Antibody mutations at the surface of a Stork_head domain-containing protein

The target is a Stork_head domain-containing protein from Cyclophyllidea, possibly a single domain of it: MRLEEVIFQVICQVNMLEPTCSESRLYGHLANIYAEMQSHLPPRQSVYAAISALIKSGLIYYCGKSQQSHSELVVNDIEG

The starting antibody Fv, with VH and VL each numbered sequentially: VH: DVQLQESGPSLVKPSQTLSLTCSVTGDPISIFSWSWIRKFPGNRLEYMGFVTKSGVTNYNPSLKSRISITRDTSKNQYYLDLNSVTTEDTATYYCANFQLEYWGQGTLVTVSA VL: DIVLTQSPATLSVTPGNSVSLSCRASQSVDDALHWYQQKSHESPRLLIKYADELESGIPSRFSGSGSGTDFTLSINSVETEDFGMYFCQQSSRKPWTFGGGTKLEIK

Predicted complex (target, then binder):
């Protein structure tokens, strides 16, 4: 599974229970997923690139509640 | 917030099994992965291994034949068993989350005849 | 296993001065290098994750830099509460490993 798909699924799962997905929440879940696969967690740069790609494609966006970081991620309400 | 606390015996005899419990509060252990680390006399730290939310384990190869990490999600606890200990296993043992952000207070285990 | 070599082993500093602690990896760990502080009778405390990301609640006088094999922890204007042991840790390749530590002590 591509990193972009993994990240999107995590944000979707978190957004089912919480209005936004913090960077801390995202990394916590990514760490679990990669631990399950007996794999190393991807470099932070690769994660940022994947998030950027998801935003560019319109699947997620930053919530403006945190001025410092755009660390709050939200799945766009697009057709299911 | 997540809090972790180690418990277990402080003295174990050589050739016995060292068994420790980590009690977790704040988050269910069933949603994250959890680690054991130890610190030897002389300030050397060793990552021992982890257990995942689904019960999959990964152990430091230096310990592979002797280590077992298990969990009980109903008690929100996970465990370390280290078999066939020697005096070389005397250390302070820590439990922590997978990313080593939250650590227990540590428990000193001495292996002595 | 990836070996992390920390230098110096002991660093004496007068409070108010700035210091830099070195961690060198035997092979690239990309950005998966983290810094911990451990004071006497305490558990390790995460300071910096992924080379340069300051952990929440850690004073801004702490900073990290580097990538690949060479990493630095910097403390601007050392305070008396900063004395203790500092460890680097890599999470790039299993088994995860720690450096041997740098003791920061009052000059």
């Amino acid at each position: 599974m591509r990193l972009e798909e993994v990240i999107f699924q995590v944000i979707c799962q978190v957004n089912m229970l919480e209005p936004t997905c913090s960077e801390s929440r995202l990394y916590g879940h990514l760490a679990n997923i990669y631990a399950e696969m007996q794999s190393h967690l991807p470099p932070r740069q690769s994660v940022y690139a994947a998030i950027s790609a998801l935003i560019k494609s319109g699947l997620i966006y930053y919530c403006g509640k945190s001025q410092q970081s755009h660390s709050e991620l939200v799945v766009n309400d697009i057709e299911g | 917030d997540v809090q972790l606390q180690e418990s277990g015996p402080s003295l174990v005899k050589p050739s016995q099994t060292l068994s420790l419990t980590c009690s977790v509060t704040g988050d269910p252990i069933s949603i994250f992965s959890w680690s054991w680390i130890r610190k030897f006399p002389g300030n050397r730290l060793e990552y021992m291994g982890f257990v995942t939310k689904s019960g999959v384990t990964n152990y430091n190869p230096s310990l592979k034949s002797r280590i077992s990490i298990t969990r009980d999600t109903s008690k929100n606890q996970y465990y370390l068993d280290l078999n066939s200990v020697t005096t070389e296993d005397t250390a302070t043992y820590y439990c922590a989350n997978f990313q080593l952000e939250y650590w227990g207070q540590g428990t000193l285990v001495t292996v002595s005849a | 296993d990836i070996v992390l070599t920390q230098s110096p082993a002991t660093l004496s500093v007068t409070p108010g001065n700035s210091v830099s602690l070195s961690c060198r990896a035997s092979q690239s760990v990309d950005d998966a290098l983290h810094w911990y502080q451990q004071k006497s009778h305490e558990s390790p405390r995460l300071l910096i994750k992924y080379a340069d990301e300051l952990e929440s609640g850690i004073p801004s006088r702490f900073s990290g830099s580097g990538s690949g094999t060479d990493f630095t922890l910097s403390i601007n204007s050392v305070e008396t509460e900063d004395f203790g042991m500092y460890f680097c840790q890599q999470s790039s390749r299993k088994p995860w490993t720690f450096g041997g530590g740098t003791k920061l002590e009052i000059k």

Every structure and every effect on binding described here comes from computation, not from experiment.

Round 1. Should I expect VH Ser54→Asn to boost binding over the starting design, our first baseline?

Result: No, expect a decline. In CDR-H2, Ser54 hydrogen-bonds to target Glu36 through both backbone and side chain. Asparagine is also polar, but its longer reach may not suit this close arrangement. The variant cannot be placed reliably on the target, so that explanation is tentative.

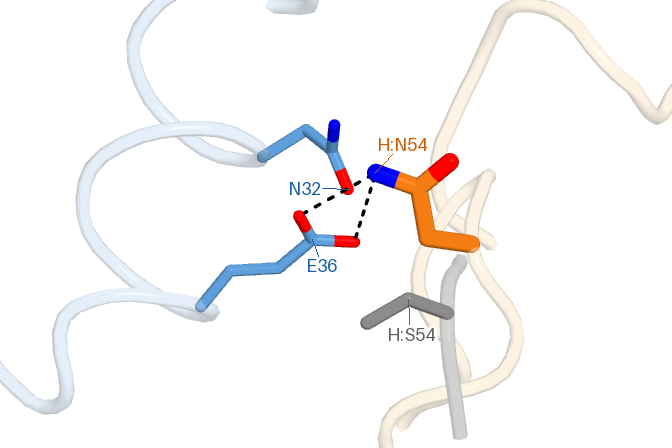
VH Ser54→Asn near target Asn32 and Glu36, with the old side chain in gray, the new one in orange and target residues in blue. Only one of the repeated predictions is pictured each time, with dashes for its possible hydrogen bonds; the text follows the consensus of the predictions, so the two can differ.

Round 2. Do VH Ser33→Arg, Thr52→Ile and Phe98→Leu together weaken the interaction?

Result: Yes, it is predicted to weaken. In the baseline, Ser33 in CDR-H1 hydrogen-bonds to target Asn32, Thr52 in CDR-H2 hydrogen-bonds to target Glu36, and Phe98 in CDR-H3 rests against target Ala31 and Ala35. Arginine adds considerable bulk and isoleucine removes a hydroxyl, but the variant's placement is uncertain and no single mutation can be blamed.

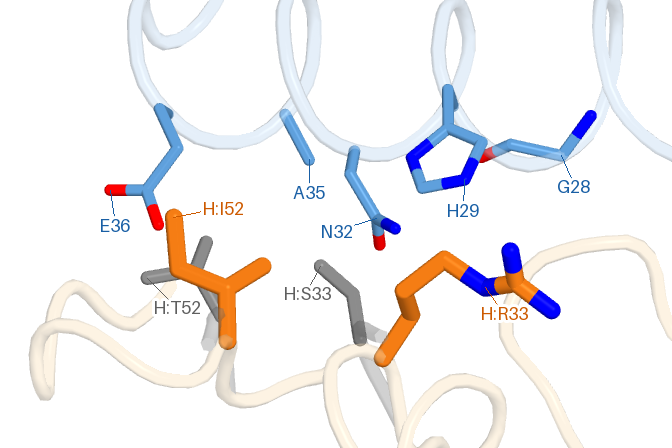
VH Ser33→Arg and Thr52→Ile near target Asn32, Ala35 and Glu36, with the variant laid onto the earlier design's pose.

Round 3. Can you tell me whether VH Phe98→Leu alone affects binding?

Result: It seems to: predicted binding improves greatly, and this becomes the baseline. Leucine keeps the contact with target Ala31 but gives up Ala35. VH Val56 now meets target Gln38, while VH Phe32, VH Asn58 and VL Asp31 lose contacts with target Gly28, Gln38 and Pro43, respectively.

These changes do not readily explain the gain; perhaps a smaller, more flexible hydrophobic group settles better against the helix. The decline in round 2 now appears to stem from one or both of the other mutations.

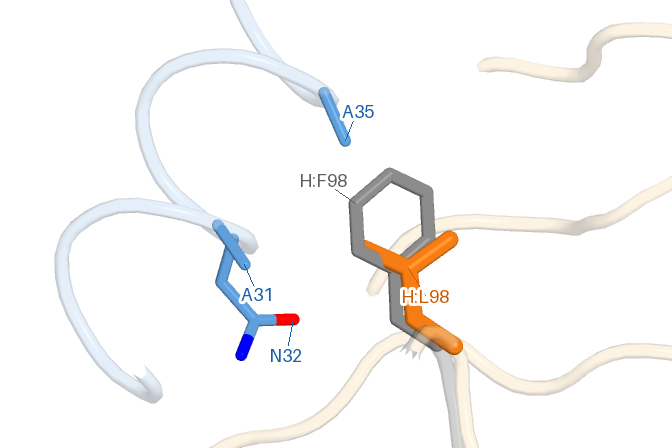
VH Phe98→Leu beside target Ala31, Asn32 and Ala35.

Round 4. Is my colleague right that a variant with VH Val56→Lys, VL Lys49→Trp and VL Tyr50→Thr binds more poorly than the baseline?

Result: No, it is predicted to bind more strongly, and all three mutations carry forward. In CDR-H2, Lys56 trades valine's contact with target Gln38 for a hydrogen bond to the backbone of target Glu36. At VL framework position 49, where lysine had no lasting contact, tryptophan lays its broad ring against target Ser24 and Tyr27.

In CDR-L2, Tyr50 simply leaned on target Arg44, whereas threonine also hydrogen-bonds to it and touches target Tyr27. VH Leu98 gains contact with target Asn32 and Ala35, and VH Gln99 with target Gly28. Each mutation plausibly helps, but the credit belongs to the set.

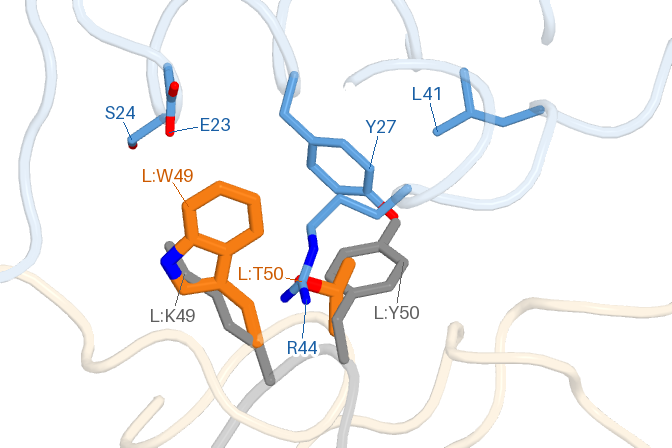
VL Tyr50→Thr and Lys49→Trp near target Ser24, Tyr27 and Arg44.

Round 5. Which direction does binding move with VH Ser54→Thr, VH Leu98→Ile and VL Ser91→Arg?

Result: Sharply downward, in the prediction. Thr54 preserves the hydrogen bonds to target Glu36, although neighbouring VH Lys53 loses its own, and VH Thr57 gains one to target Gln38. Ile98 only grazes target Ala31, Asn32 and Ala35, which leucine contacted well. Position 91 in CDR-L3 has no lasting target contact with either residue. Looser packing at 98 is a possible cause, but it is not tested separately.

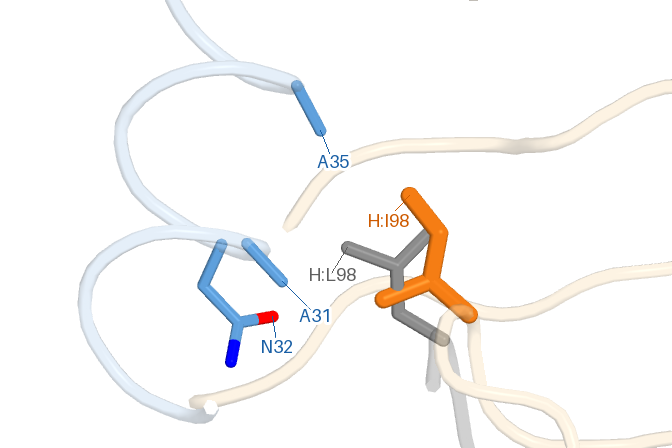
VH Leu98→Ile beside target Ala31, Asn32 and Ala35.

Round 6. Should I expect VL Ser56→Leu to boost binding?

Result: No, expect essentially no change, so the baseline stays. Neither residue at this CDR-L2 position holds a contact with the target. Added hydrophobic surface presumably offers little without a partner to bury it against.

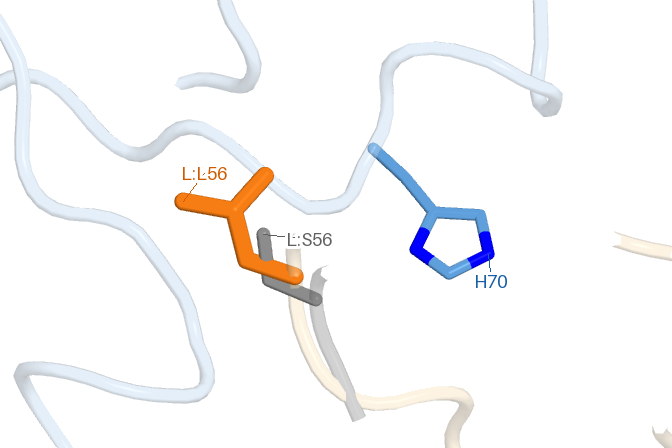
VL Ser56→Leu with target His70.

Round 7. Does VH Phe50→Val weaken the interaction?

Result: Yes, the predicted interaction is much weaker. Phe50 in CDR-H2 rests against target Ala35, and valine loses that contact. Alanine offers only a methyl group, so the binder probably has to supply the reach. Unlike position 98, this site does not appear to benefit from a smaller side chain, at least not one as short as valine.

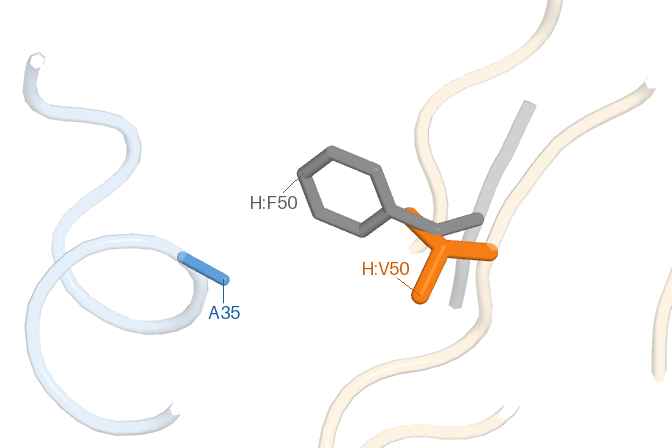
VH Phe50→Val with target Ala35.

Round 8. Can you tell me whether VL Glu53→Lys affects binding?

Result: It seems to: predicted binding improves, giving a new baseline. Glu53 in CDR-L2 forms a salt bridge with target Arg44, but also sits near the like charge of target Glu23. Lysine forms a salt bridge with Glu23 instead, while still lying against Arg44 and hydrogen-bonding to target Tyr48. Elsewhere, VH Lys56 gains contact with target Gln38 and VH Leu98 loses target Ala35.

Turning a repulsion into an attraction apparently outweighs losing the old salt bridge. When choosing a charge, consider all its neighbours.

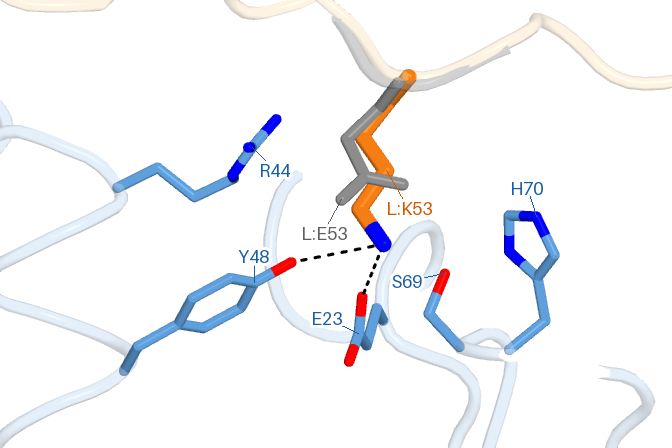
VL Glu53→Lys among target Glu23, Arg44 and Tyr48.

Round 9. Is it true, as my colleague thinks, that the VL His34→Arg variant binds more poorly than the baseline?

Result: Yes, it is predicted to bind far more poorly. His34 in CDR-L1 only brushes target Tyr27, and arginine makes no lasting target contact. VH Gln99 gains a hydrogen bond to the backbone of target Gly28, but VL Asp31 loses its bond to the backbone of target Gln45, VL Thr50 loses target Tyr27, and VL Lys53 no longer lies against target Arg44. The long, charged side chain may disturb the way its neighbours meet the target.

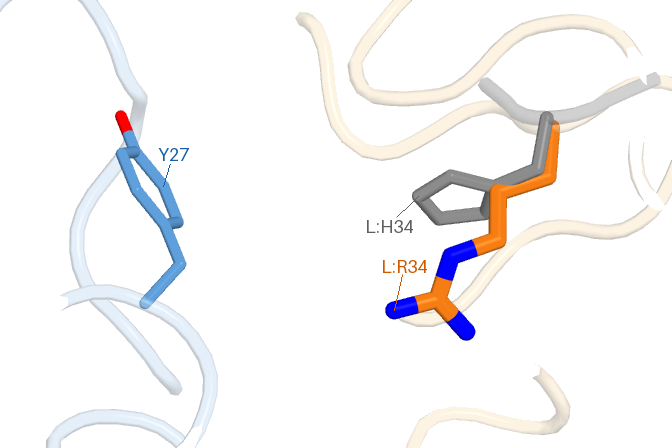
VL His34→Arg with target Tyr27.

Round 10. Which direction does binding move with VH Leu98→Val?

Result: The prediction moves downward. Leucine touches target Ala31 and Asn32, while valine reaches only Ala31. Together with round 3, this suggests a preferred size between valine and phenylalanine. Shape may matter too, since both valine and the isoleucine of round 5 branch close to the backbone.

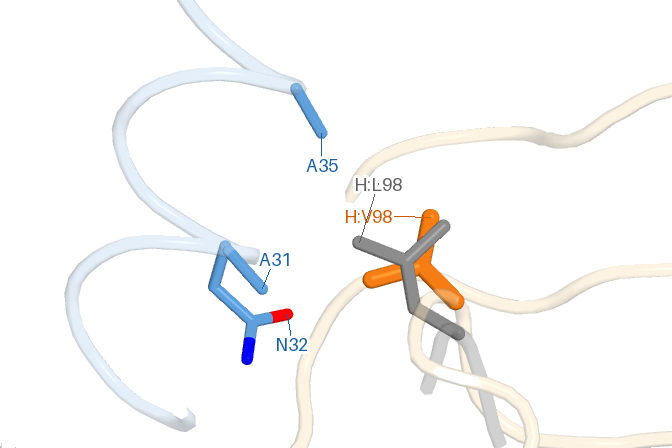
VH Leu98→Val beside target Ala31, Asn32 and Ala35.

Round 11. Should I expect VH Ser30→Thr to boost binding?

Result: No, expect about the same binding, and the baseline stands. Ser30 in CDR-H1 has no lasting target contact, and threonine only skims target Asn32. An extra methyl group at the rim seems to add little.

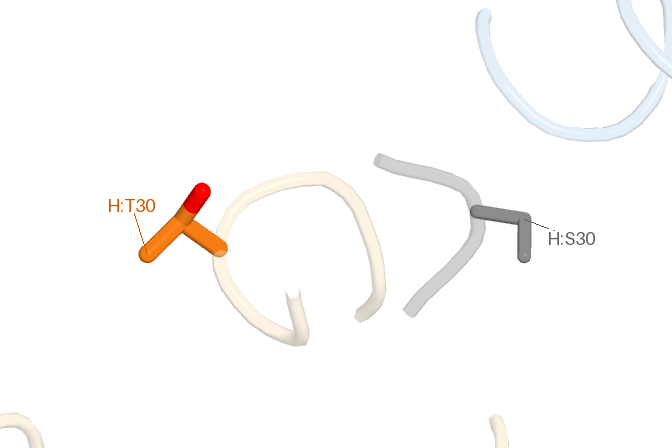
VH Ser30→Thr, with the old binder laid onto the new pose and no target residue close enough to draw.

Round 12. Do VL Asp31→Pro, Asp52→Ser and Ser92→Gly together weaken the interaction?

Result: Yes, a large weakening is predicted. In the baseline, Asp31 in CDR-L1 lies against target Pro43 and Arg44 and hydrogen-bonds to the backbone of Arg44 and Gln45. Asp52 in CDR-L2 forms a salt bridge with Arg44, and Ser92 in CDR-L3 brushes target His40. Removing both carboxylates near an arginine is a plausible cause, but the variant has no dependable pose and the effects cannot be separated.

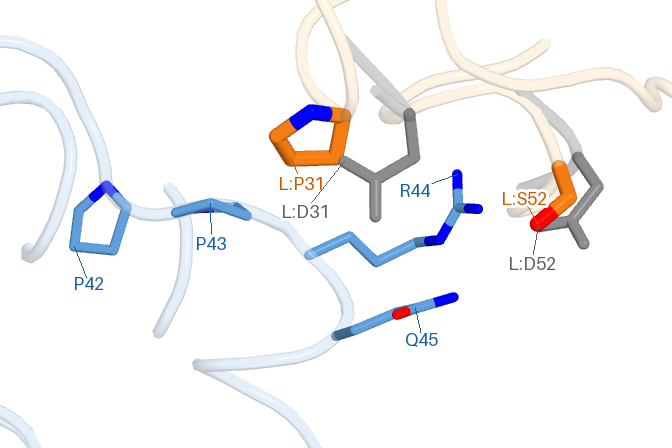
VL Asp31→Pro and Asp52→Ser near target Pro43, Arg44 and Gln45.

Round 13. Can you tell me whether VH Ile29→Met, Lys56→Ile and Gln99→Phe together affect binding?

Result: They seem to: predicted binding weakens greatly. The binder also adopts a different pose. Position 29 in CDR-H1 goes from grazing target Leu17, Arg25 and His29 to touching target Glu36. Position 56 leaves target Glu36 and Gln38 for Cys12 and Val75. Position 99 in CDR-H3 leaves target Tyr27 and Gly28 for Glu4, Glu5, Leu54 and Leu59. These new contacts reflect the relocation, so they say little about how each side chain would fit the original site.

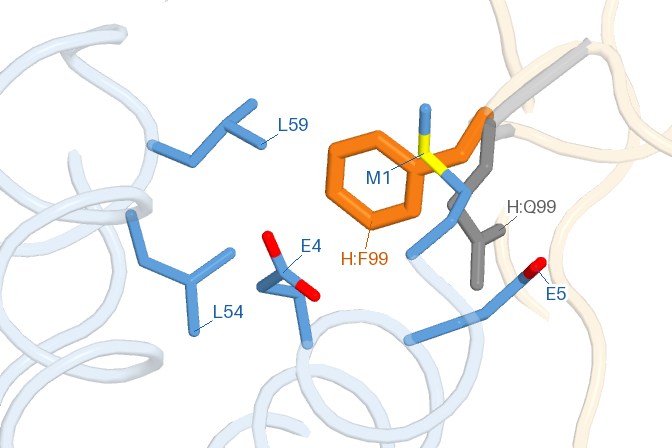
VH Gln99→Phe near target Glu4, Glu5, Leu54 and Leu59, with the old binder laid onto the new pose.

Round 14. Is my colleague right that a variant with VH Ser33→Asn, VH Thr57→Leu and VL Arg93→His binds more poorly than the baseline?

Result: Yes, the prediction agrees with your colleague. Asn33 touches and hydrogen-bonds to target Asn32, but the backbone hydrogen bond seen with serine is gone. Leu57 in CDR-H2 grazes target Gln38, His93 in CDR-L3 loses arginine's faint contact with target His40, and VH Gln99 gains a bond to the backbone of target Gly28. The lost bond at 33 may matter, though this combination cannot establish it.

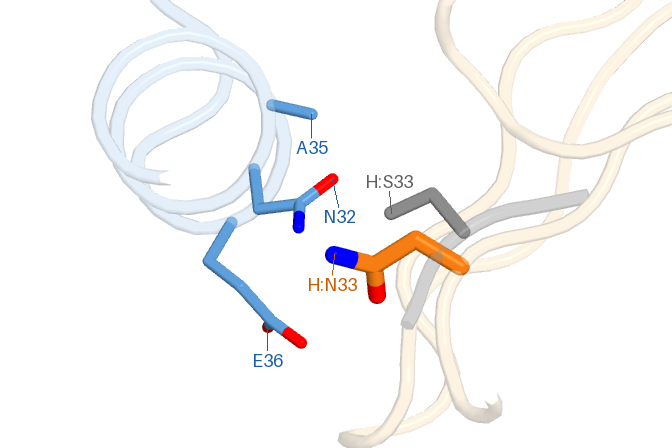
VH Ser33→Asn near target Asn32, Ala35 and Glu36.

Round 15. Which direction does binding move with VL Asp31→Lys?

Result: Steeply downward, as modelled. Aspartate accepts hydrogen bonds from the backbone of target Arg44 and Gln45. Lysine's side chain cannot do that, and it would bring positive charge near Arg44. The variant's position is uncertain, but this result and round 12 both fit a need for a short, acidic residue here.

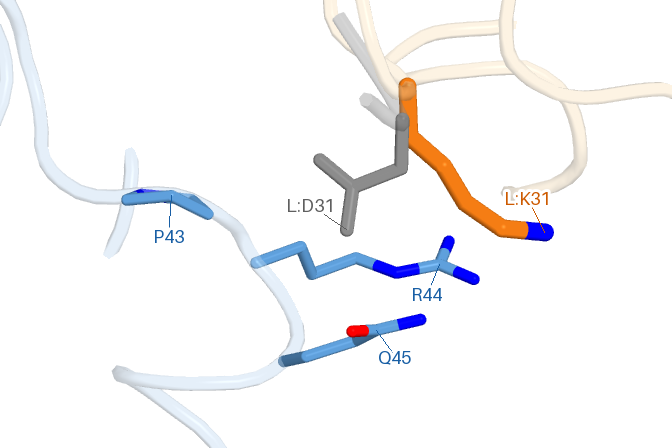
VL Asp31→Lys near target Pro43, Arg44 and Gln45.

Round 16. Should I expect VH Thr57→Ile to boost binding?

Result: No, expect no real change, and the baseline is kept. Threonine has no lasting target contact, and isoleucine makes only a glancing one with target Gln38, apparently too slight to matter.

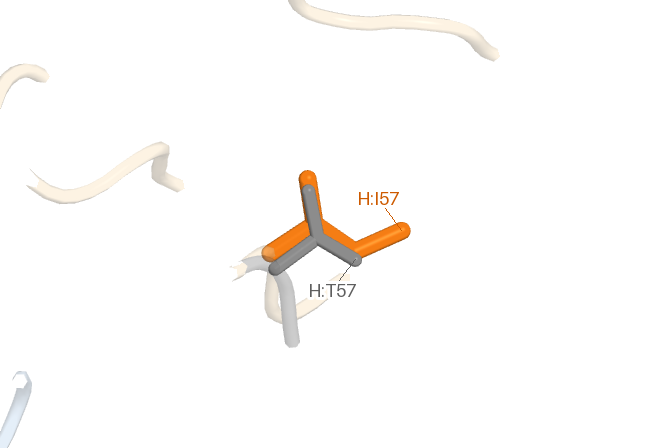
VH Thr57→Ile, with no target residue close enough to draw.

Round 17. Does VH Thr57→Leu alone weaken the interaction?

Result: No, the predicted interaction is essentially unaffected, and threonine stays. Like isoleucine, leucine just brushes target Gln38. This points to VH Ser33→Asn, VL Arg93→His or both as the likelier source of the decline in round 14.

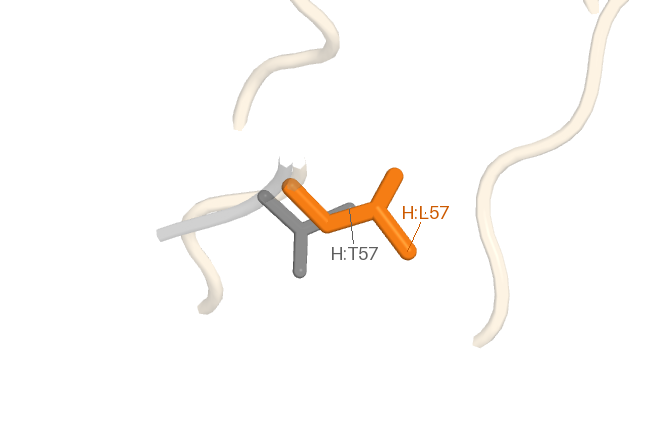
VH Thr57→Leu, with no target residue near enough to be shown.

Round 18. Can you tell me whether VH Ser30→Gly, Thr57→Lys and Leu98→Phe together affect binding?

Result: They seem to: predicted binding falls a long way. Ser30 and Thr57 have no lasting target contacts in the baseline, while Leu98 sits against target Ala31 and Asn32. Restoring phenylalanine reverses the mutation of round 3, making it the leading suspect. However, glycine and lysine are untested alone at these positions, and no trustworthy pose emerges.

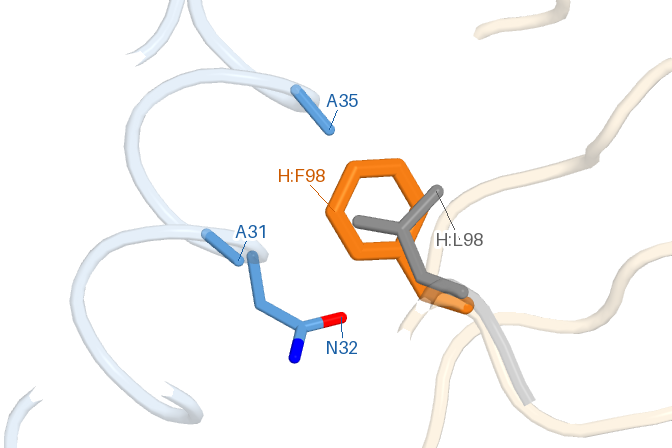
VH Leu98→Phe beside target Ala31, Asn32 and Ala35, with the variant laid onto the earlier design's pose.

The best design overall is the baseline from round 8, carrying VH Val56→Lys and Phe98→Leu with VL Lys49→Trp, Tyr50→Thr and Glu53→Lys. It is predicted to bind far better than the starting design, and its modelled interface has moderate confidence.

Its sequence is: VH: DVQLQESGPSLVKPSQTLSLTCSVTGDPISIFSWSWIRKFPGNRLEYMGFVTKSGKTNYNPSLKSRISITRDTSKNQYYLDLNSVTTEDTATYYCANLQLEYWGQGTLVTVSA VL: DIVLTQSPATLSVTPGNSVSLSCRASQSVDDALHWYQQKSHESPRLLIWTADKLESGIPSRFSGSGSGTDFTLSINSVETEDFGMYFCQQSSRKPWTFGGGTKLEIK

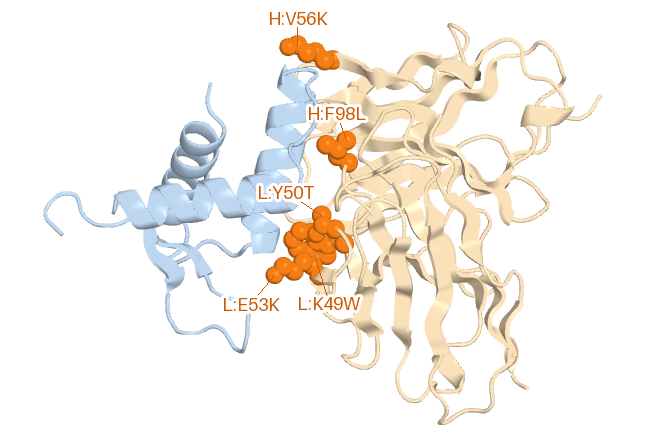
The whole final complex, with the target in pale blue, the binder in pale orange and side chains that differ from the start as orange spheres.

Along the target helix bearing Ala31, Asn32, Ala35 and Glu36, the predictions favor well-fitted hydrophobic residues flanked by small polar ones. That means leucine at VH 98, the reach of phenylalanine at VH 50 and serine at VH 54. VH Ser33 and Thr52 supply further hydrogen bonds, though mutations there were tested only in combination.

Around target Glu23, Tyr27 and Arg44, the predictions favor carefully placed charges: lysine at VL 53 facing Glu23, and aspartate at VL 31 against the Arg44 and Gln45 backbone, with VL Asp52 pairing with Arg44. Aromatic VL Trp49, small polar VL Thr50 and VH Lys56, which bonds to the target Glu36 backbone, are favored as a group.

The predictions argue against valine at VH 50, valine or phenylalanine at VH 98, asparagine at VH 54, lysine at VL 31 and arginine at VL 34. The single mutations tried at peripheral VH 30, VH 57 and VL 56 bring no predicted gain.